The surface this nanobody covers combines a helical face with neighboring strands and loops, and its side chains are a mix of charged and hydrophobic. It belongs to a DUF1064 domain-containing protein from Limnoglobus roseus, which the binder meets with its CDR2 and CDR3 loops.

Target sequence: MPRSRASWGRKGKYNNTRTCVDGIWFDSKLEAARWQELLLLQKAGEITDLRRQVPYRLDVNGFLICRLIVDFTYLDSATGKLVTEDTKGVLTPECAIKLKLMRAIHGIDVQLVRKK

Starting nanobody: DVQLVESGGGLVQPGGSLRLSCAASGRTFSNYLMGWFRQAPGKAREFVVAISQFGFTVDAVSLEGRFTISRDNAKNTVYLQINSLRPEDTAVYYCASGKSGAFVNFSDDSRNDYWGQGTLVTVSS

The two are predicted to dock like this:
Amino acid sequence: MPRSRASWGRKGKYNNTRTCVDGIWFDSKLEAARWQELLLLQKAGEITDLRRQVPYRLDVNGFLICRLIVDFTYLDSATGKLVTEDTKGVLTPECAIKLKLMRAIHGIDVQLVRKK
Amino acid sequence: DVQLVESGGGLVQPGGSLRLSCAASGRTFSNYLMGWFRQAPGKAREFVVAISQFGFTVDAVSLEGRFTISRDNAKNTVYLQINSLRPEDTAVYYCASGKSGAFVNFSDDSRNDYWGQGTLVTVSS
């Protein structure tokens, strides 16, 4: 699926079938609010190396199957472990498959973060 | 000296819904991640869902969004809404609280400071 939502010419948001574009169903307000929360955690020293829009390749036996761009990654200061987060409004079957591939290929359990 | 007391467990039929409550007491509730774990017979305790002081939530992907956490600061209470109950949801459900603001620390049950005694949910026809 292309990353650009504008190129598809659809009526209003979420009309017809919702699509996980590169692993993200964007609600830009939700992503922005979580980013602000993560910035506070980094300022407090609870996390480091906060990054956004981080791409991952999902290759099997040398063949690119798909890509996933996750919303945020950071290091937990207490453990030094990488944390990978994705915010979402709707989890599609395609996105769920990509999350399983992240675990199988990279050993990464993507945390799905929500707010009402 | 936060105390956590769960309630709302019981016997329920498959496909039903149940709301668990966790009443917290003590002077630091608003600074904590709050959440739920469960332990089925013969299994390790597993993470279910957590809520941050700012209202962001993380749930276990394997639970398919059937578990919704909320908090009511006026009542100093956290809730777990369980929908579309299945026999495999049978477990003792524990409320927990941890001081860290990062969800990864909360999901590691060894990192949480306070635990309730648990409430049993049994799903059978």

Every structure and outcome described here is computed, and none has been measured. Residues are numbered sequentially along each chain, not by an antibody scheme. All mutations are in the binder, and each design is built on and compared with the reference, the best design up to that point.

## Design 1: N105D

N105, in CDR3, hydrogen-bonds to the target's D76. Changing it to aspartate is predicted to destabilize the complex severely, leaving no reliable binding mode. Aspartate keeps the shape of asparagine but gives up its hydrogen-bond donor, and probably sets one negative charge against another.

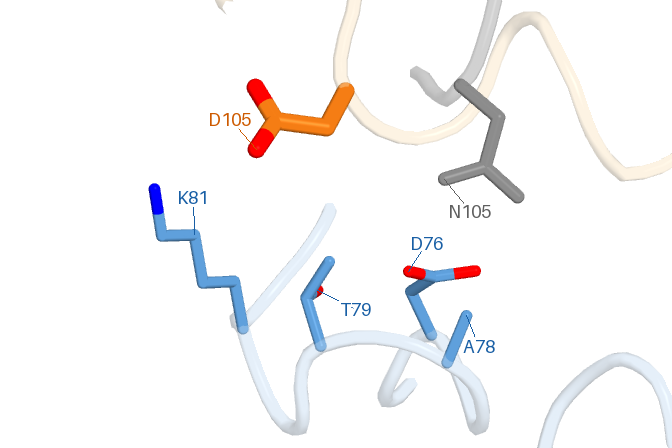
N105D laid onto the reference pose near the target's D76, A78, T79 and K81, with the old side chain gray, the new one orange and target residues blue. Each close-up shows one of several predicted models, with close polar atoms joined by dashes; the text counts only contacts that most of the models share.

## Design 2: F54S and S100M

F54, in CDR2, rests against the target's E37 and L40, and its backbone hydrogen-bonds to K115. S100, in CDR3, only grazes the target's E46. Together, F54S and S100M are computed to be highly unfavorable, and the binder's placement becomes uncertain. Losing the ring that covers the helix is a plausible cause, though the bulkier methionine could also contribute.

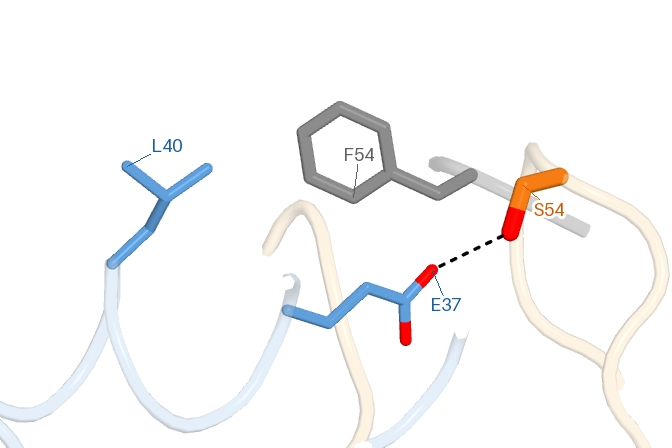
F54S beside the target's E37 and L40.

## Design 3: D59G

D59, in CDR2, forms a salt bridge with the target's R114. With glycine here, the prediction is a much less stable complex with no well-defined arrangement. Glycine removes the charge and loosens the backbone, and either change could matter.

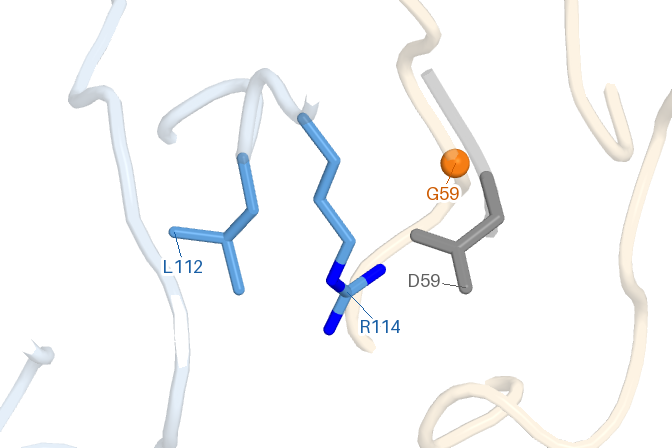
D59G with the target's L112 and R114.

## Design 4: S52H

The small CDR2 residue S52 hydrogen-bonds to E37 on the target's helix. Histidine in its place is predicted to be strongly destabilizing, and no convincing pose emerges. Histidine can donate a hydrogen bond too, but its ring may be too large for a space that suits a hydroxyl.

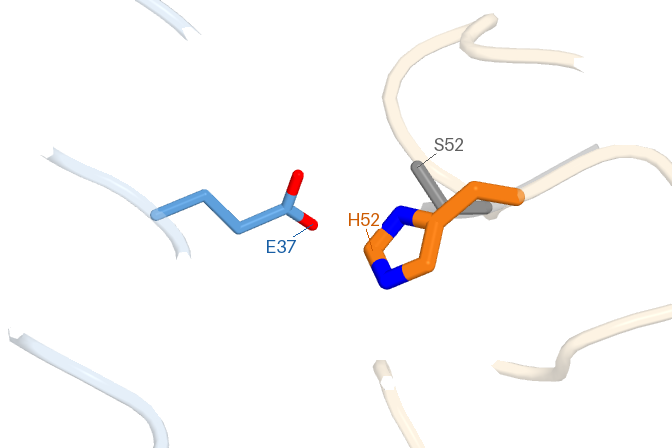
S52H next to the target's E37.

## Design 5: S52D and V104A

This design replaces S52, the partner of the target's E37, with aspartate. It also trims CDR3's V104, which lies against the target's D76 and V83, to alanine. The pair is computed to be very unfavorable, with no dependable docking. Aspartate would likely repel E37 and alanine would cover less of the strands, but the two effects cannot be separated.

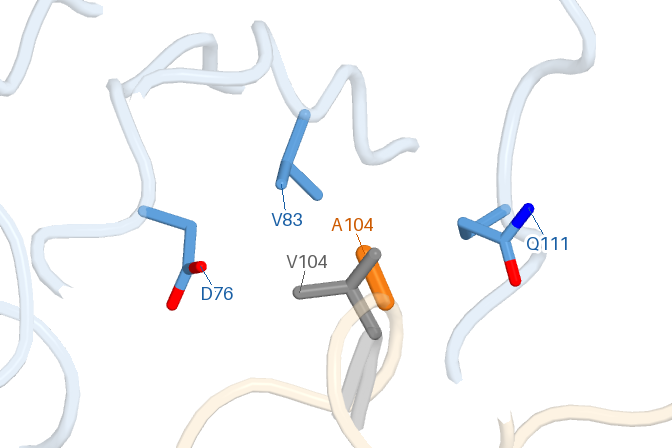
V104A among the target's D76, V83 and Q111.

## Design 6: V58G and N105Y

V58, in CDR2, sits on the target's strand residues Q111 and V113, while N105 bonds to the target's D76. A large predicted loss of stability follows when they become glycine and tyrosine, and the pose is unresolved. Glycine offers nothing to pack with, and tyrosine probably holds its donor too far out to replace the amide. Either could be responsible.

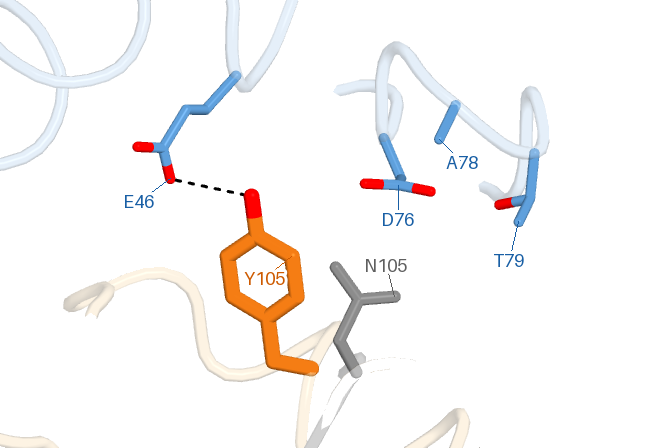
N105Y near the target's E46, D76, A78 and T79.

## Design 7: F56R and T57A

In CDR2, F56 nestles between the target's helix (L30, A33, R34, E37) and its V113 and K115. T57 pairs backbone to backbone with the target's R114. Combining F56R with T57A is predicted to destabilize the complex greatly, and the binder finds no settled position. Arginine would bring positive charge into a partly hydrophobic site flanked by R34 and K115. Alanine could keep the backbone bond, but it favors an extended conformation less than threonine does, so it may share the blame.

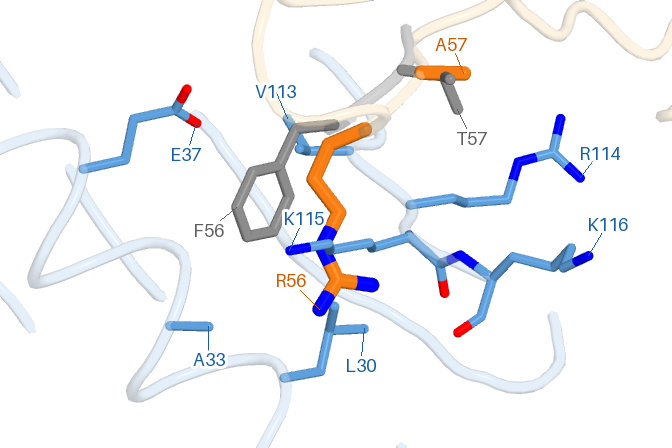
F56R and T57A laid onto the reference pose, with the target's L30, A33, E37, V113, R114, K115 and K116.

## Design 8: F56S and N105I

Serine now replaces the F56 ring between the target's helix and strand, and isoleucine replaces the N105 amide that bonds to the target's D76. The computed effect is sharply unfavorable, without a trustworthy pose. Serine presumably leaves a cavity, and the isoleucine side chain cannot hydrogen-bond, so each mutation has a likely cost.

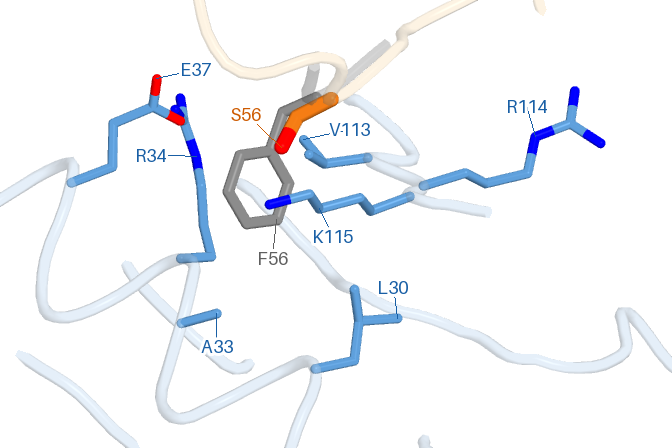
F56S laid onto the reference pose amid the target's L30, A33, R34, E37, V113, R114 and K115.

## Design 9: V58A

Here the only mutation shortens V58, which contacts the target's Q111 and V113. It is enough for a steep drop in predicted stability and the loss of a credible binding mode. Valine's branched side chain probably both fills space against the target's strand and keeps the binder's backbone extended. Alanine, like the glycine in design 6, is poorer at both.

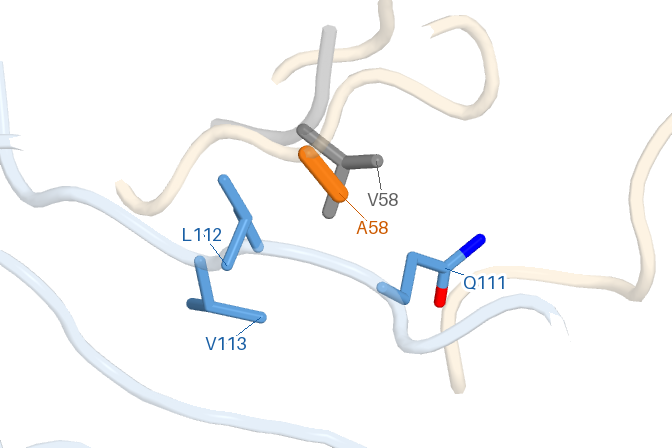
V58A opposite the target's Q111, L112 and V113.

## Design 10: F56I and T57E

Isoleucine takes over from F56, which bridges the target's helix and V113, and glutamate from T57, the backbone partner of the target's R114. This combination is predicted to destabilize the complex, though less drastically than the preceding designs.

The binder docks in a shifted position. E57 keeps the backbone bond and adds a salt bridge to R114, but I56 reaches only the target's A33 and R34. The binder's D59 gains a backbone bond to the target's L112, and its V61 meets the target's L99. Meanwhile, the binder's F54 and G101 lose their backbone bonds to the target's K115 and E46, and V104 leaves D76. The new contacts apparently do not repay those lost, so an added salt bridge has to be judged along with the rest of the interface.

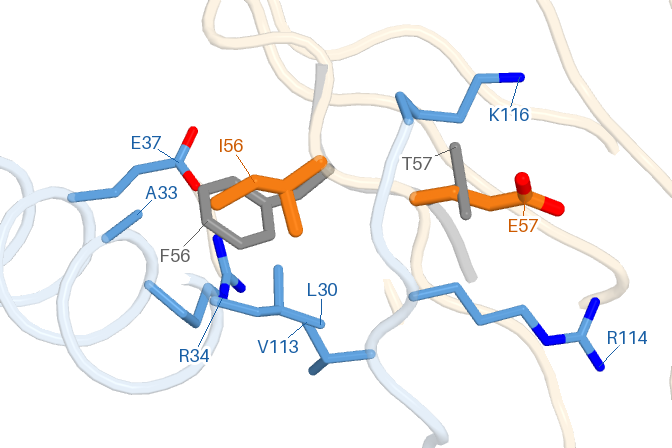
F56I and T57E with the target's L30, A33, R34, E37, V113, R114 and K116.

## Design 11: D59V

D59, the charge partner of the target's R114, becomes valine. The mutation is computed to be deeply unfavorable and yields no clear pose. Flexible glycine and stiff valine fare alike here, which points to the missing carboxylate as the shared cause.

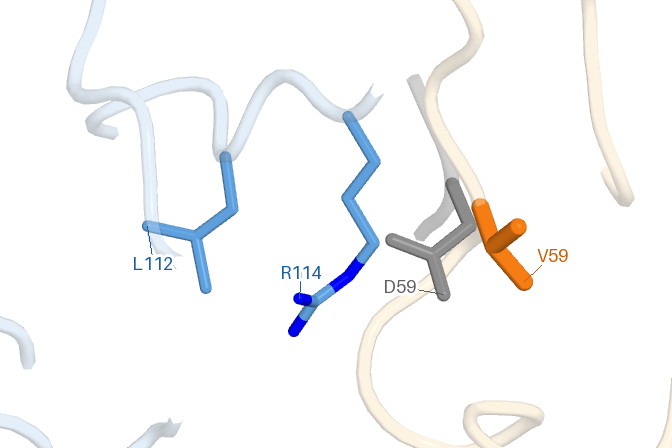
D59V close to the target's L112 and R114.

## Design 12: G101N and V104F

In CDR3, G101 hydrogen-bonds through its backbone to the target's E46, and V104 touches the target's D76 and V83. Making them asparagine and phenylalanine is predicted to stabilize the complex, and this design becomes the reference.

N101 keeps the same backbone bond. F104 retains valine's contacts and extends to the target's T79 and K81, where a ring can lie against threonine's methyl group and lysine's hydrocarbon stem. The wider coverage is a likely explanation, although neither mutation is tested alone.

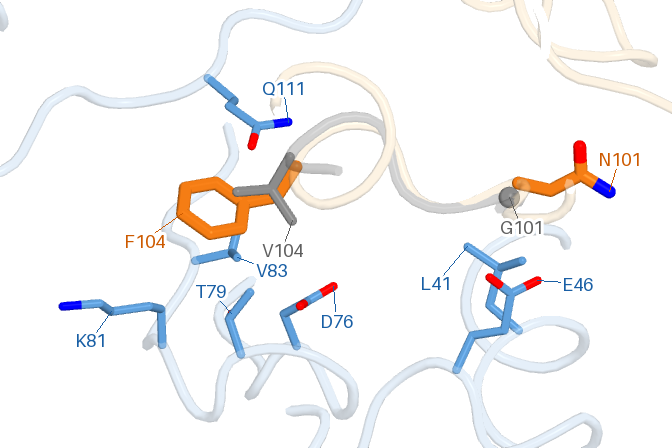
V104F and G101N with the target's L41, E46, D76, T79, K81, V83 and Q111.

## Design 13: S107R

S107, further along CDR3, has no consistent contact with the target. Arginine here is computed to be favorable, so it joins N101 and F104 in the new reference. R107 merely brushes the target's Q111, too slight a contact to explain the gain.

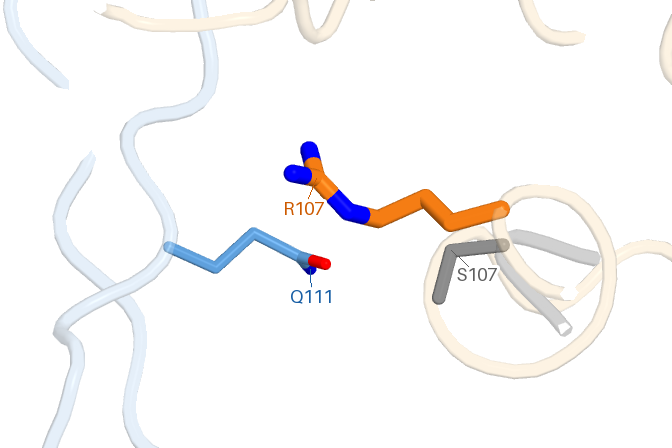
S107R near the target's Q111.

## Design 14: F103G and R107Y

In CDR3, F103 leans on the target's R34, and R107 just reaches the target's Q111. Replacing them with glycine and tyrosine is predicted to destabilize the complex substantially.

G103 only skims the target's Y74 and D76, while Y107 lies against the target's D109. The binder's F104 leaves the target's D76 and T79 and picks up R34, and its F54 loses the target's L40. A new salt bridge between the binder's R111 and the target's D76 does not compensate. F103 may hold the loop in place so that F104 can cover its own patch, but the loss of R107 could matter as well.

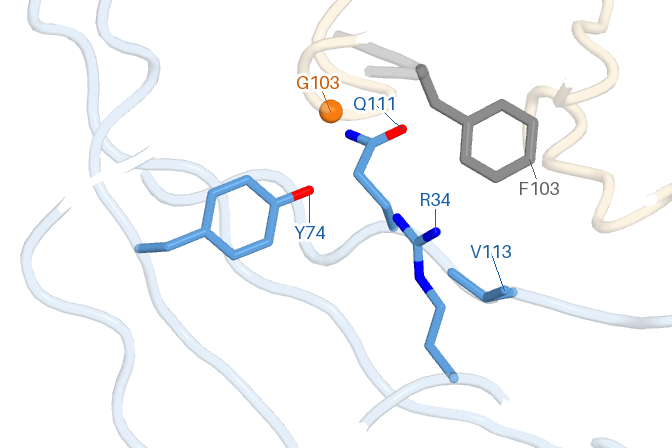
F103G with the target's R34, Y74, Q111 and V113.

## Design 15: G55A

G55, in CDR2, makes only glancing contact with the target's R114 and K115. Alanine leaves the predicted stability essentially unchanged, and the reference keeps its glycine. A55 has the same faint contacts, which suggests there is room for a methyl group but little for it to do.

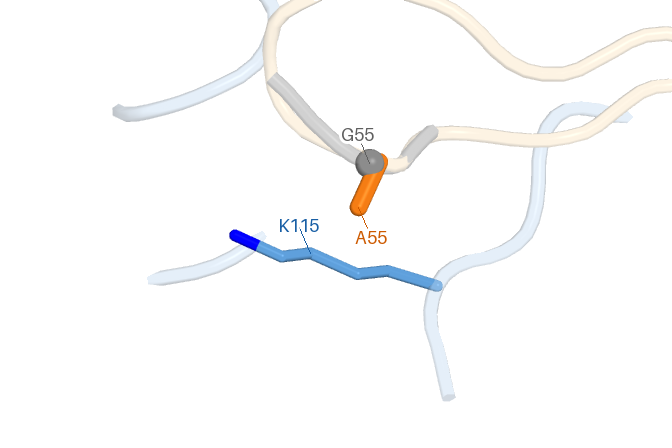
G55A beside the target's K115.

## Design 16: N101G and F104V

N101 bonds through its backbone to the target's E46, and F104 spans the target's D76, T79, K81 and V83. Returning both to their starting identities while keeping R107 is computed to be unfavorable. G101 preserves the backbone bond, but V104 no longer reaches T79 or K81. This mirrors design 12 and indicates that the N101 and F104 pair still helps when R107 is present.

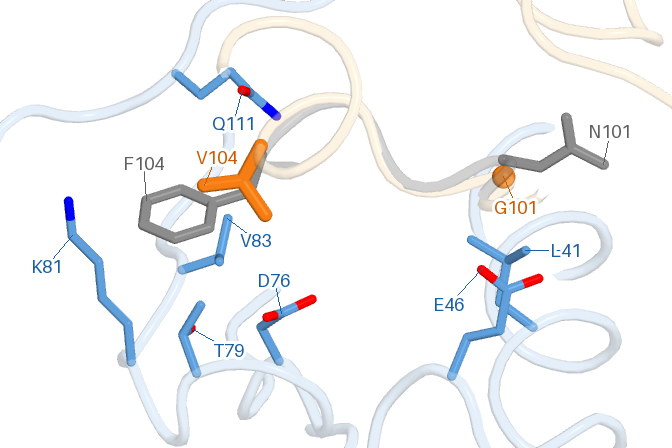
F104V and N101G with the target's L41, E46, D76, T79, K81, V83 and Q111.

## What the predictions favor

The best design overall is design 13, which carries G101N, V104F and S107R. It is predicted to form a much more stable complex than the starting nanobody, with a confidently modelled interface.

Final nanobody: DVQLVESGGGLVQPGGSLRLSCAASGRTFSNYLMGWFRQAPGKAREFVVAISQFGFTVDAVSLEGRFTISRDNAKNTVYLQINSLRPEDTAVYYCASGKSNAFFNFRDDSRNDYWGQGTLVTVSS

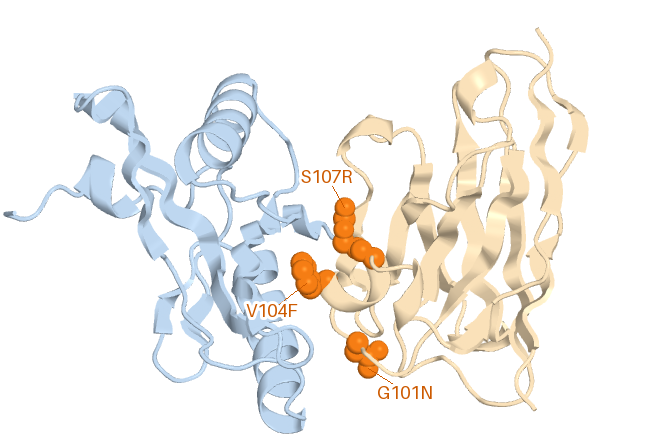
The whole final complex, with the target pale blue, the binder pale orange and side chains that differ from the start as orange spheres.

In CDR2, the predictions favor keeping the starting chemistry. Single mutations support a small hydrogen-bond donor at 52 for the target's E37, a branched hydrophobic residue at 58 for Q111 and V113, and an acid at 59 for R114. Paired mutations suggest, less directly, keeping aromatic rings at 54 and 56 against the target's helix and V113. Position 57 supplies backbone pairing with the target's R114, and 55 tolerates alanine.

In CDR3, they favor a ring at 103 against the target's R34, a neutral amide at 105 for D76, and a ring at 104 across D76, T79, K81 and V83, this last tested only together with N101. In the final model, S100 and the backbone of N101 hydrogen-bond to the target's E46. Arginine is preferred over serine at 107, for reasons that remain unclear.

The changes to avoid are placing acids opposite the target's E37 or D76, adding bulk at 52, removing the charge at 59, and shrinking the hydrophobic side chains that cover the target's helix and strands.